Substitutions in a minibinder for a DjlA domain-containing protein

The target is a co-chaperone DjlA N-terminal domain-containing protein from Oscillospiraceae, with this sequence: MFLDEFGPIEAEAFLTLAADMIEEDGVVTEEESAMLDEYTRALGVIGFTYDACATAAARDTLAQLNEVSKRKVYMELYQFAMADGVEAPEERMALNELRDALQLSEEVCEKLELAVNELNAAYVAIDAALTDEEDAEETPAE

Its binding site is mostly helical, mixing nonpolar patches with acidic side chains, and includes a loop at the start of the chain.

The binder has 65 residues and begins as: RRRTRRRMRAALRRALERIENGNPASPFTRWLFFHIRVYHPPLAERIRERGITEAEILRLLIAAI

The predicted pose of the binder on its target:
């Protein structure tokens, strides 16, 4: 949906930036690799390979998108950066660089981040509620 | 913060109305479930195992936000 409207060039650009966000020492963890695989499948890209040298070109490619699409890109990459719940200084620097490259205002980006954070909090709350329901069913002893 | 929640609830209600009217899941609904699968795997598994419908999840999200 969100990224379904991307052609192959935009999809590769997005994946390049996503992979760049989750690289630590040039090593991607199993969890991070699984996240990338899901996006690669959703975007329909075959044989994606991360190239750190391509990050500047990737930002340039995505900067040519319309305003709505650029906001979606920022939102998705913010979610990527916050996947473990911890904002590293390197990730904040990368997000600031992305904001500037996409010519998005700080105010817009702040609103997008709030929306992501609210949605994630809602998912956690739902998961917790469903877990509580299951625990009650498993332990009927009173 | 209130404005963000209000806009999110409105989007969720529109998505829910589409499903209740018999329409295919909107791109927004598909995006929501993609994010559950990628970033909240235990919830995704629970939804699958218990057969929780898209409409039920949308209602839960509206209530949680």
């Amino acid at each position: 949906m969100f990224l379904d409207e991307f052609g192959p060039i935009e999809a590769e650009a997005f994946l390049t930036l996503a992979a760049d966000m989750i690289e630590e020492d040039g090593v991607v963890t199993e969890e991070e690799s699984a996240m990338l695989d899901e996006y690669t499948r959703a975007l329909g890209v075959i044989g994606f390979t991360y190239d750190a040298c391509a990050t500047a070109a990737a930002r340039d490619t995505l900067a040519q998108l319309n305003e709505v699409s650029k906001r979606k890109v920022y939102m998705e990459l913010y979610q990527f950066a916050m996947a473990d719940g911890v904002e590293a200084p390197e990730e904040r620097m990368a997000l600031n660089e992305l904001r500037d490259a996409l010519q998005l205002s700080e105010e817009v980006c702040e609103k997008l981040e709030l929306a992501v954070n609210e949605l994630n909090a809602a998912y956690v709350a739902i998961d917790a509620a469903l877990t509580d329901e299951e625990d009650a069913e498993e332990t009927p002893a009173e | 913060r209130r404005r963000t929640r209000r806009r999110m609830r409105a989007a969720l209600r529109r998505a829910l109305e589409r499903i209740e009217n018999g329409n295919p899941a909107s791109p927004f609904t598909r995006w929501l479930f993609f994010h559950i699968r990628v970033y909240h795997p235990p919830l995704a598994e629970r939804i699958r195992e218990r057969g929780i419908t898209e409409a039920e999840i949308l209602r839960l999200l509206i209530a949680a936000i």

Each substitution is made in the working design, meaning the best binder so far. All structures and binding effects here are computed and would need experiments to confirm them.

Problem: Is R to Y at position 1 a favourable change for binding the target?

Solution: No, it is predicted to be unfavourable. At the binder's tip, R1 forms a salt bridge with target E118. Tyrosine touches target L114 instead, which apparently does not repay the lost charge pairing.

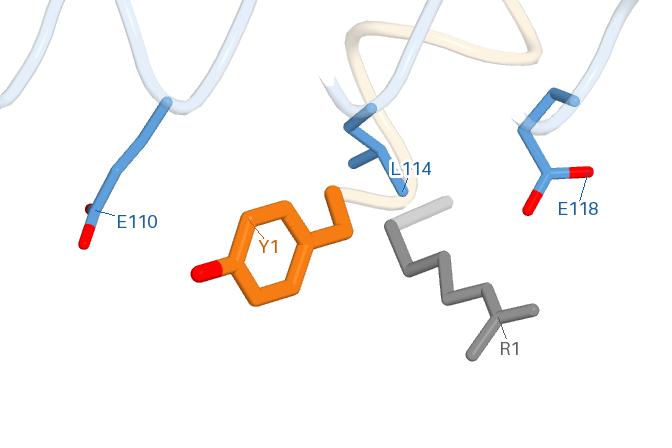
R to Y at position 1, with the old side chain in gray, the new one in orange, and target E110, L114 and E118 in blue. These views use one predicted model apiece and draw its polar contacts as dashes; some don't hold up in repeat predictions, and the text doesn't count them.

Problem: Does M to F at position 8 undermine what the working design already does well?

Solution: Yes, it undermines predicted binding. From the binder's first helix, M8 lies against target A115, E118 and L119, while phenylalanine reaches only L119. A rigid ring may follow this surface less well than an aliphatic chain.

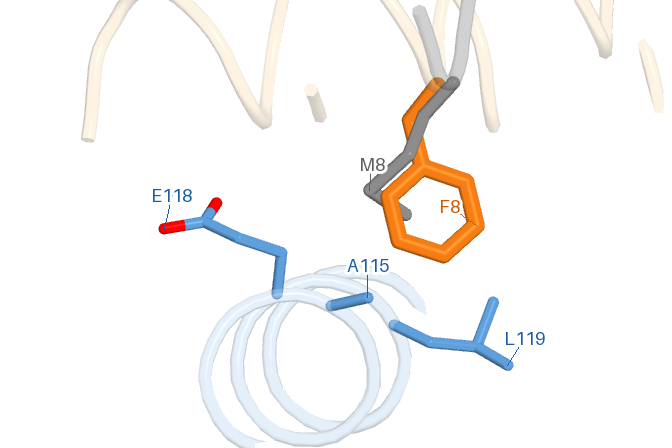
M to F at position 8, with target A115, E118 and L119.

Problem: Would adopting L to F at position 32 improve the working design?

Solution: No, a large setback is predicted. In the binder's second helix, L32 touches target L119, and its backbone hydrogen-bonds to target Y123. Phenylalanine keeps only the L119 contact, and binder L61 loses target A122, suggesting that the larger ring disturbs the surrounding fit.

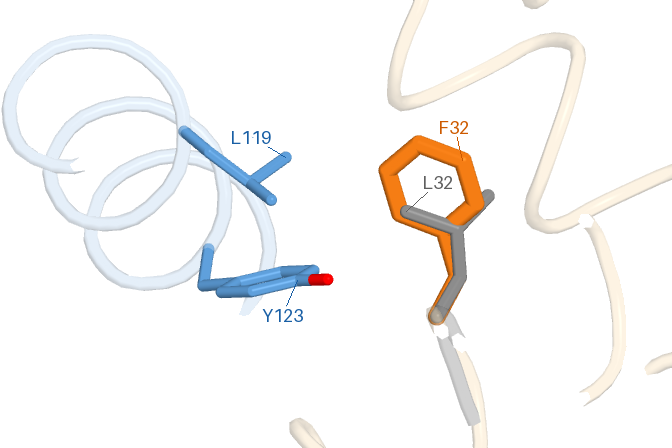
L to F at position 32, with target L119 and Y123.

Problem: Does V to G at position 38 compromise binding?

Solution: Yes, predicted binding is severely compromised. V38, in the binder's second helix, rests against target M35 and E38. Glycine makes no lasting contact, and neighbouring binder Y39 loses its packing and hydrogen bond with target Y39. Removing the side chain probably leaves a gap and may loosen the helix.

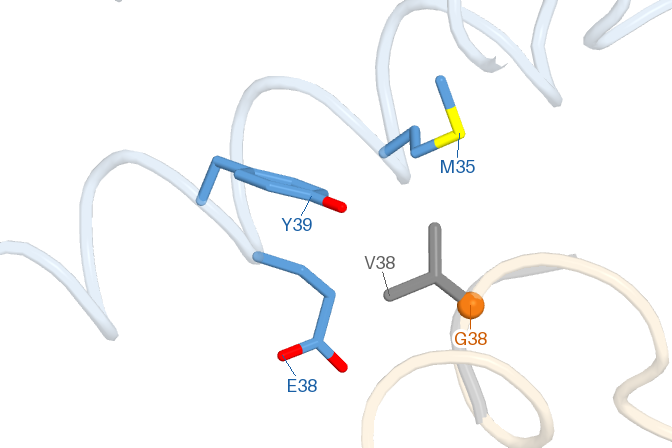
V to G at position 38, with target M35, E38 and Y39.

Problem: Could you say whether W to M at position 31 is a favourable change?

Solution: Yes, it is favourable in the prediction, and M31 joins the working design. In the binder's second helix, W31 touches target M1, F2, M75 and L119 and hydrogen-bonds to E76. Methionine keeps just F2 and M75, while binder F34 gains contact with target F2. The reduced contacts do not readily explain the gain, though a slimmer, flexible side chain may let its neighbours settle better.

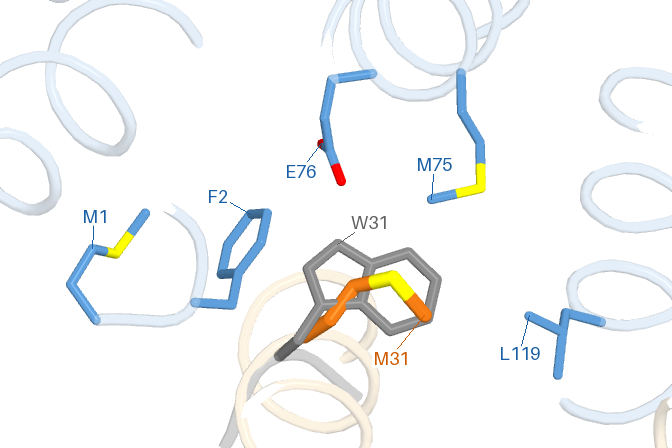
W to M at position 31, with target M1, F2, M75, E76 and L119.

Problem: Does L to R at position 61 undermine the working design?

Solution: Yes, it greatly undermines modelled binding. L61, in the binder's fourth helix, sits against target A122, Y123 and I126. Arginine touches the same residues, but placing a charge on this nonpolar patch is probably costly. Binder T4 and R5 also lose packing against the target.

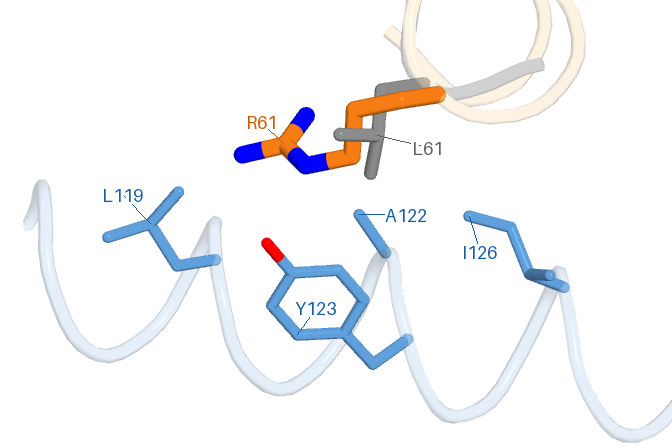
L to R at position 61, with target L119, A122, Y123 and I126.

Problem: Would a design with L to N at position 61 be an improvement?

Solution: No, it is a predicted setback. Asparagine touches and hydrogen-bonds to target Y123 but gives up leucine's contacts with A122 and I126. The new bond seems a poor exchange for that nonpolar coverage.

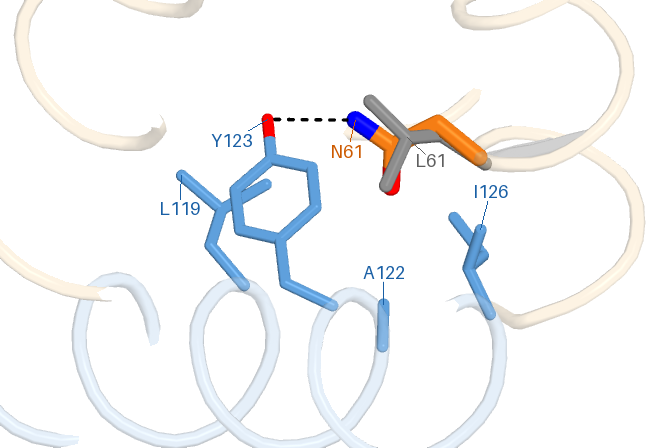
L to N at position 61, with target L119, A122, Y123 and I126.

Problem: Can you tell whether R to Q at position 46 compromises binding?

Solution: Predicted binding is intact and about the same, so the working design keeps R46. From the binder's third helix, this arginine forms salt bridges with target D127 and E134, hydrogen-bonds to T131 and touches L130. Glutamine retains L130 and hydrogen-bonds to D127, which appears sufficient without the charge.

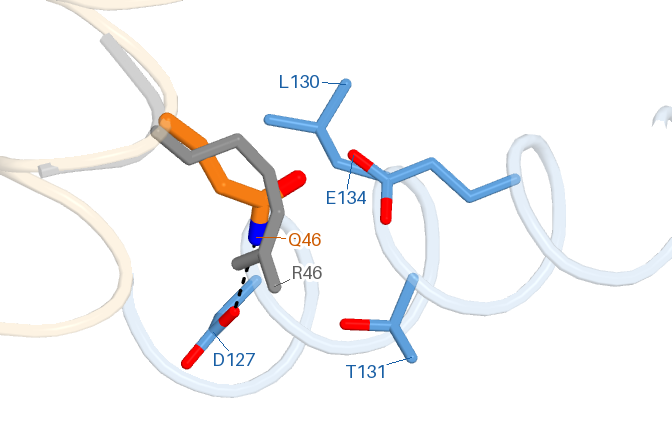
R to Q at position 46, with target D127, L130, T131 and E134.

Problem: Is R to K at position 5 favourable for binding?

Solution: No, the computed effect is unfavourable. R5, in the binder's first helix, both leans on target E118 and forms a salt bridge with it. Lysine stays in contact but loses the bridge, so arginine's reach and broad charged group may matter beyond charge alone.

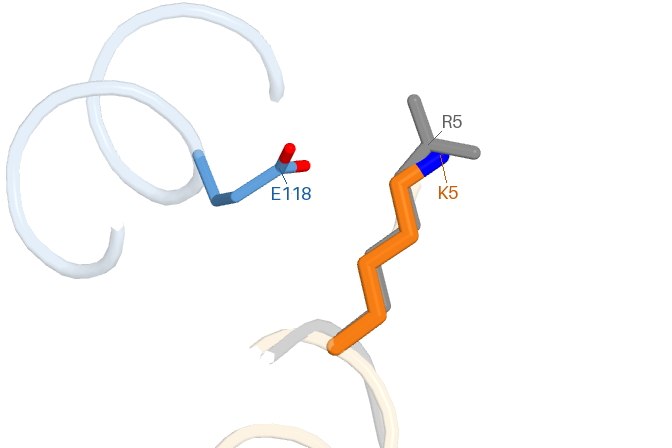
R to K at position 5, with target E118.

Problem: Does I to L at position 36 undermine what the working design does well?

Solution: No, it is predicted to keep pace, and I36 stays. Either side chain reaches from the binder's second helix to target Y123. Their similar size and nonpolar character probably make them interchangeable here, despite some contact shifts elsewhere.

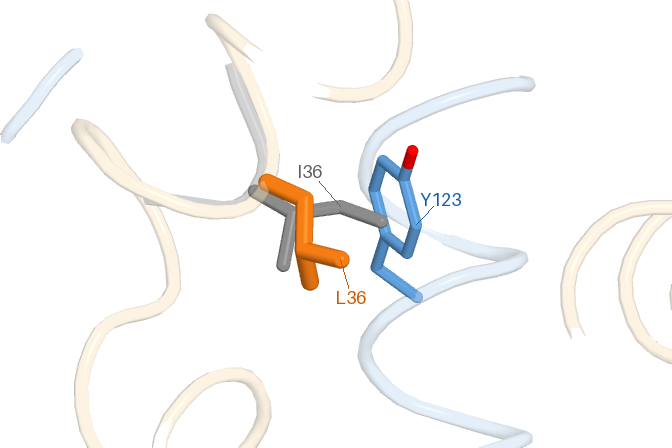
I to L at position 36, with target Y123.

Problem: Would adopting H to N at position 40 improve the binder?

Solution: No, a setback is expected. H40, in the loop after the binder's second helix, hydrogen-bonds to target N120 and lies against Y123. Asparagine loses that bond and only grazes target Y123 and D127. It seems unable to match the ring's combination of polar bonding and flat surface.

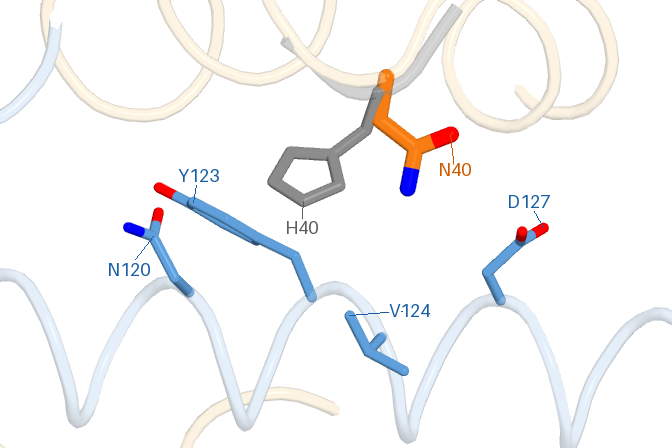
H to N at position 40, with target N120, Y123, V124 and D127.

Problem: Does H to T at position 35 compromise binding?

Solution: Yes, modelled binding is compromised. H35, in the binder's second helix, touches and hydrogen-bonds to target E76. Threonine contacts target Y123 instead, and is probably too short to keep the bond to E76.

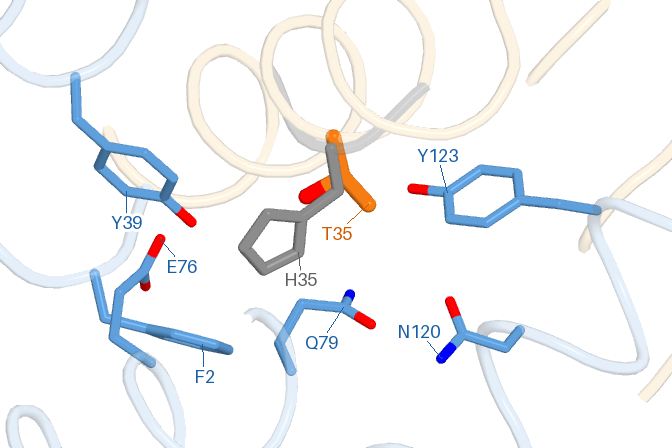
H to T at position 35, with target F2, Y39, E76, Q79, N120 and Y123.

Problem: Would you call R to L at position 30 a favourable change?

Solution: No, it is predicted to be unfavourable. R30, in the binder's second helix, forms a salt bridge with D4 in the target's opening loop. Leucine cannot pair with that charge and finds no stable partner, which likely explains the decline. Binder Y39 also loses its contacts with target Y39 and A83.

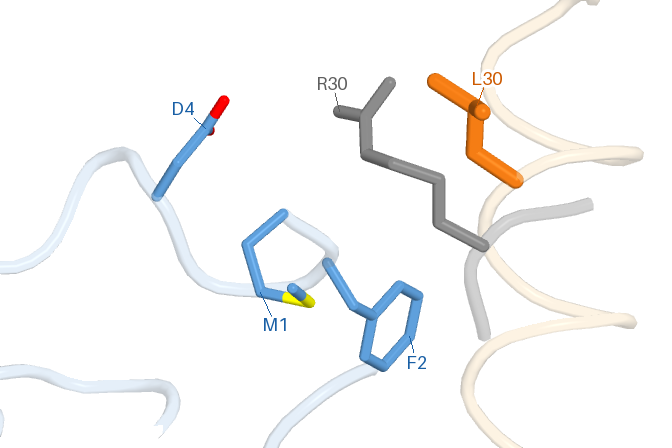
R to L at position 30, with target M1, F2 and D4.

Problem: Does L to E at position 61 undermine the working design?

Solution: Yes, predicted binding falls sharply. Glutamate keeps leucine's contacts with target Y123 and I126 and adds a hydrogen bond to Y123, but loses A122. Together with arginine and asparagine, it suggests that this patch prefers a nonpolar partner and tolerates either charge especially badly.

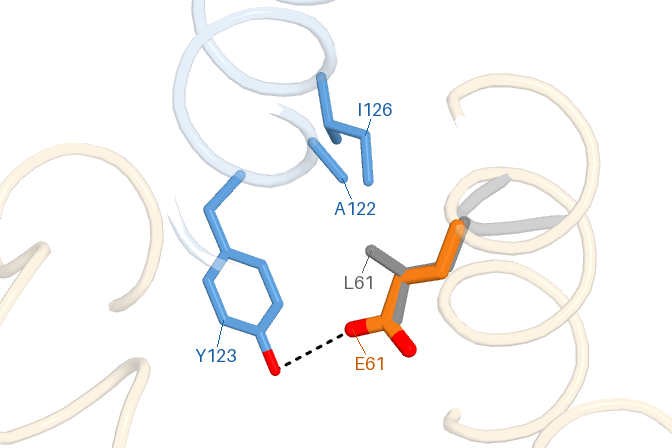
L to E at position 61, with target A122, Y123 and I126.

Problem: Would L to F at position 32 improve the working design now that it carries M31?

Solution: No, it is again a large predicted setback. Phenylalanine still touches target L119, while the backbone bond to target Y123 disappears and binder L61 again loses target A122. A smaller neighbour apparently does not make room for the ring.

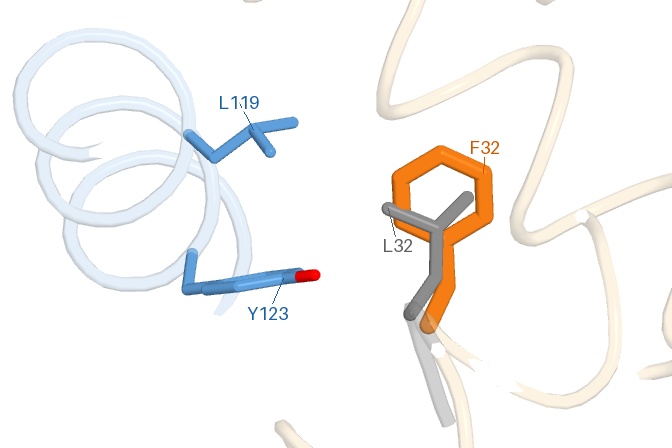
L to F at position 32 in the binder carrying M31, with target L119 and Y123.

Problem: Can you tell whether M to L at position 8 compromises binding?

Solution: It does not; it strengthens predicted binding, and L8 joins the working design. With M31 present, binder M8 touches target A115 and L119. Leucine keeps both and restores contact with E118, so its compact, branched shape may suit this surface better than methionine or phenylalanine. Binder L32 loses its backbone bond to target Y123 here too, suggesting that this loss alone does not explain the results for F32.

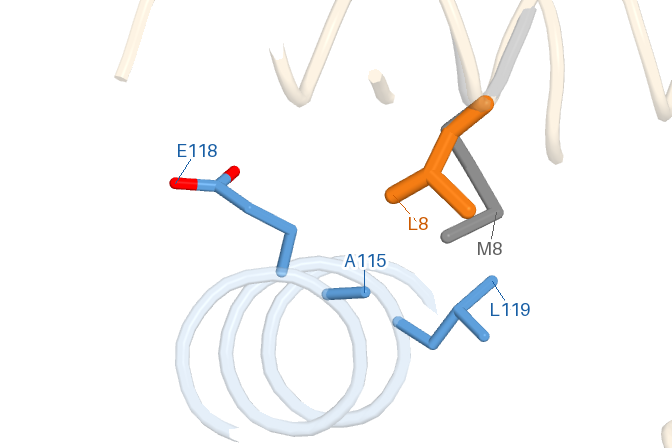
M to L at position 8, with target A115, E118 and L119.

Problem: Is E to R at position 49 a favourable change for binding?

Solution: It is predicted to be neutral, neither favourable nor harmful, so E49 stays. This glutamate in the binder's third helix has no persistent target partner. Arginine adds a salt bridge to target E134, but a pairing at the edge of the site may gain little in competition with water.

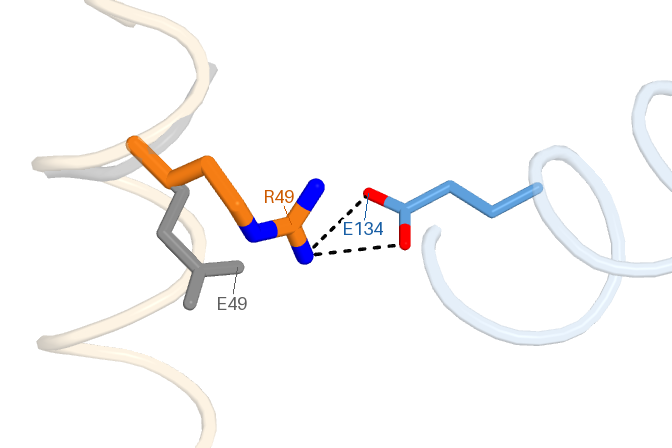
E to R at position 49, with target E134.

The best design overall carries W to M at position 31 and M to L at position 8. It is predicted to bind far better than the starting binder, and its interface is modelled with confidence.

Its sequence is: RRRTRRRLRAALRRALERIENGNPASPFTRMLFFHIRVYHPPLAERIRERGITEAEILRLLIAAI

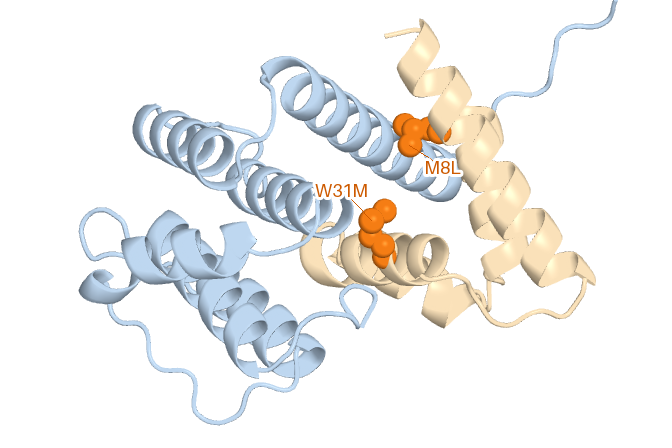
The final complex, with the target in pale blue, the binder in pale orange, and the substituted binder side chains L8 and M31 as orange spheres.

Against this target, the predictions favour nonpolar side chains of moderate size at the main packing positions. Binder L8 and L32 meet target L119, binder M31 meets target F2 and M75, binder V38 meets target M35 and E38, and binder L61 covers target A122, Y123 and I126. Isoleucine and leucine serve about equally at position 36. Binder F34 and Y39 also make broad contacts, although no substitution tests them.

Around this packing, the predictions favour specific polar partners: arginine at binder positions 1 and 5 near target E118, arginine at 30 for target D4, and histidine at 35 and 40 for target E76 and N120. Salt bridges from binder positions 46 and 49 appear to matter little. The choices to avoid are large aromatic rings at 8, 31 and 32, glycine at 38, and polar or, above all, charged side chains at 61.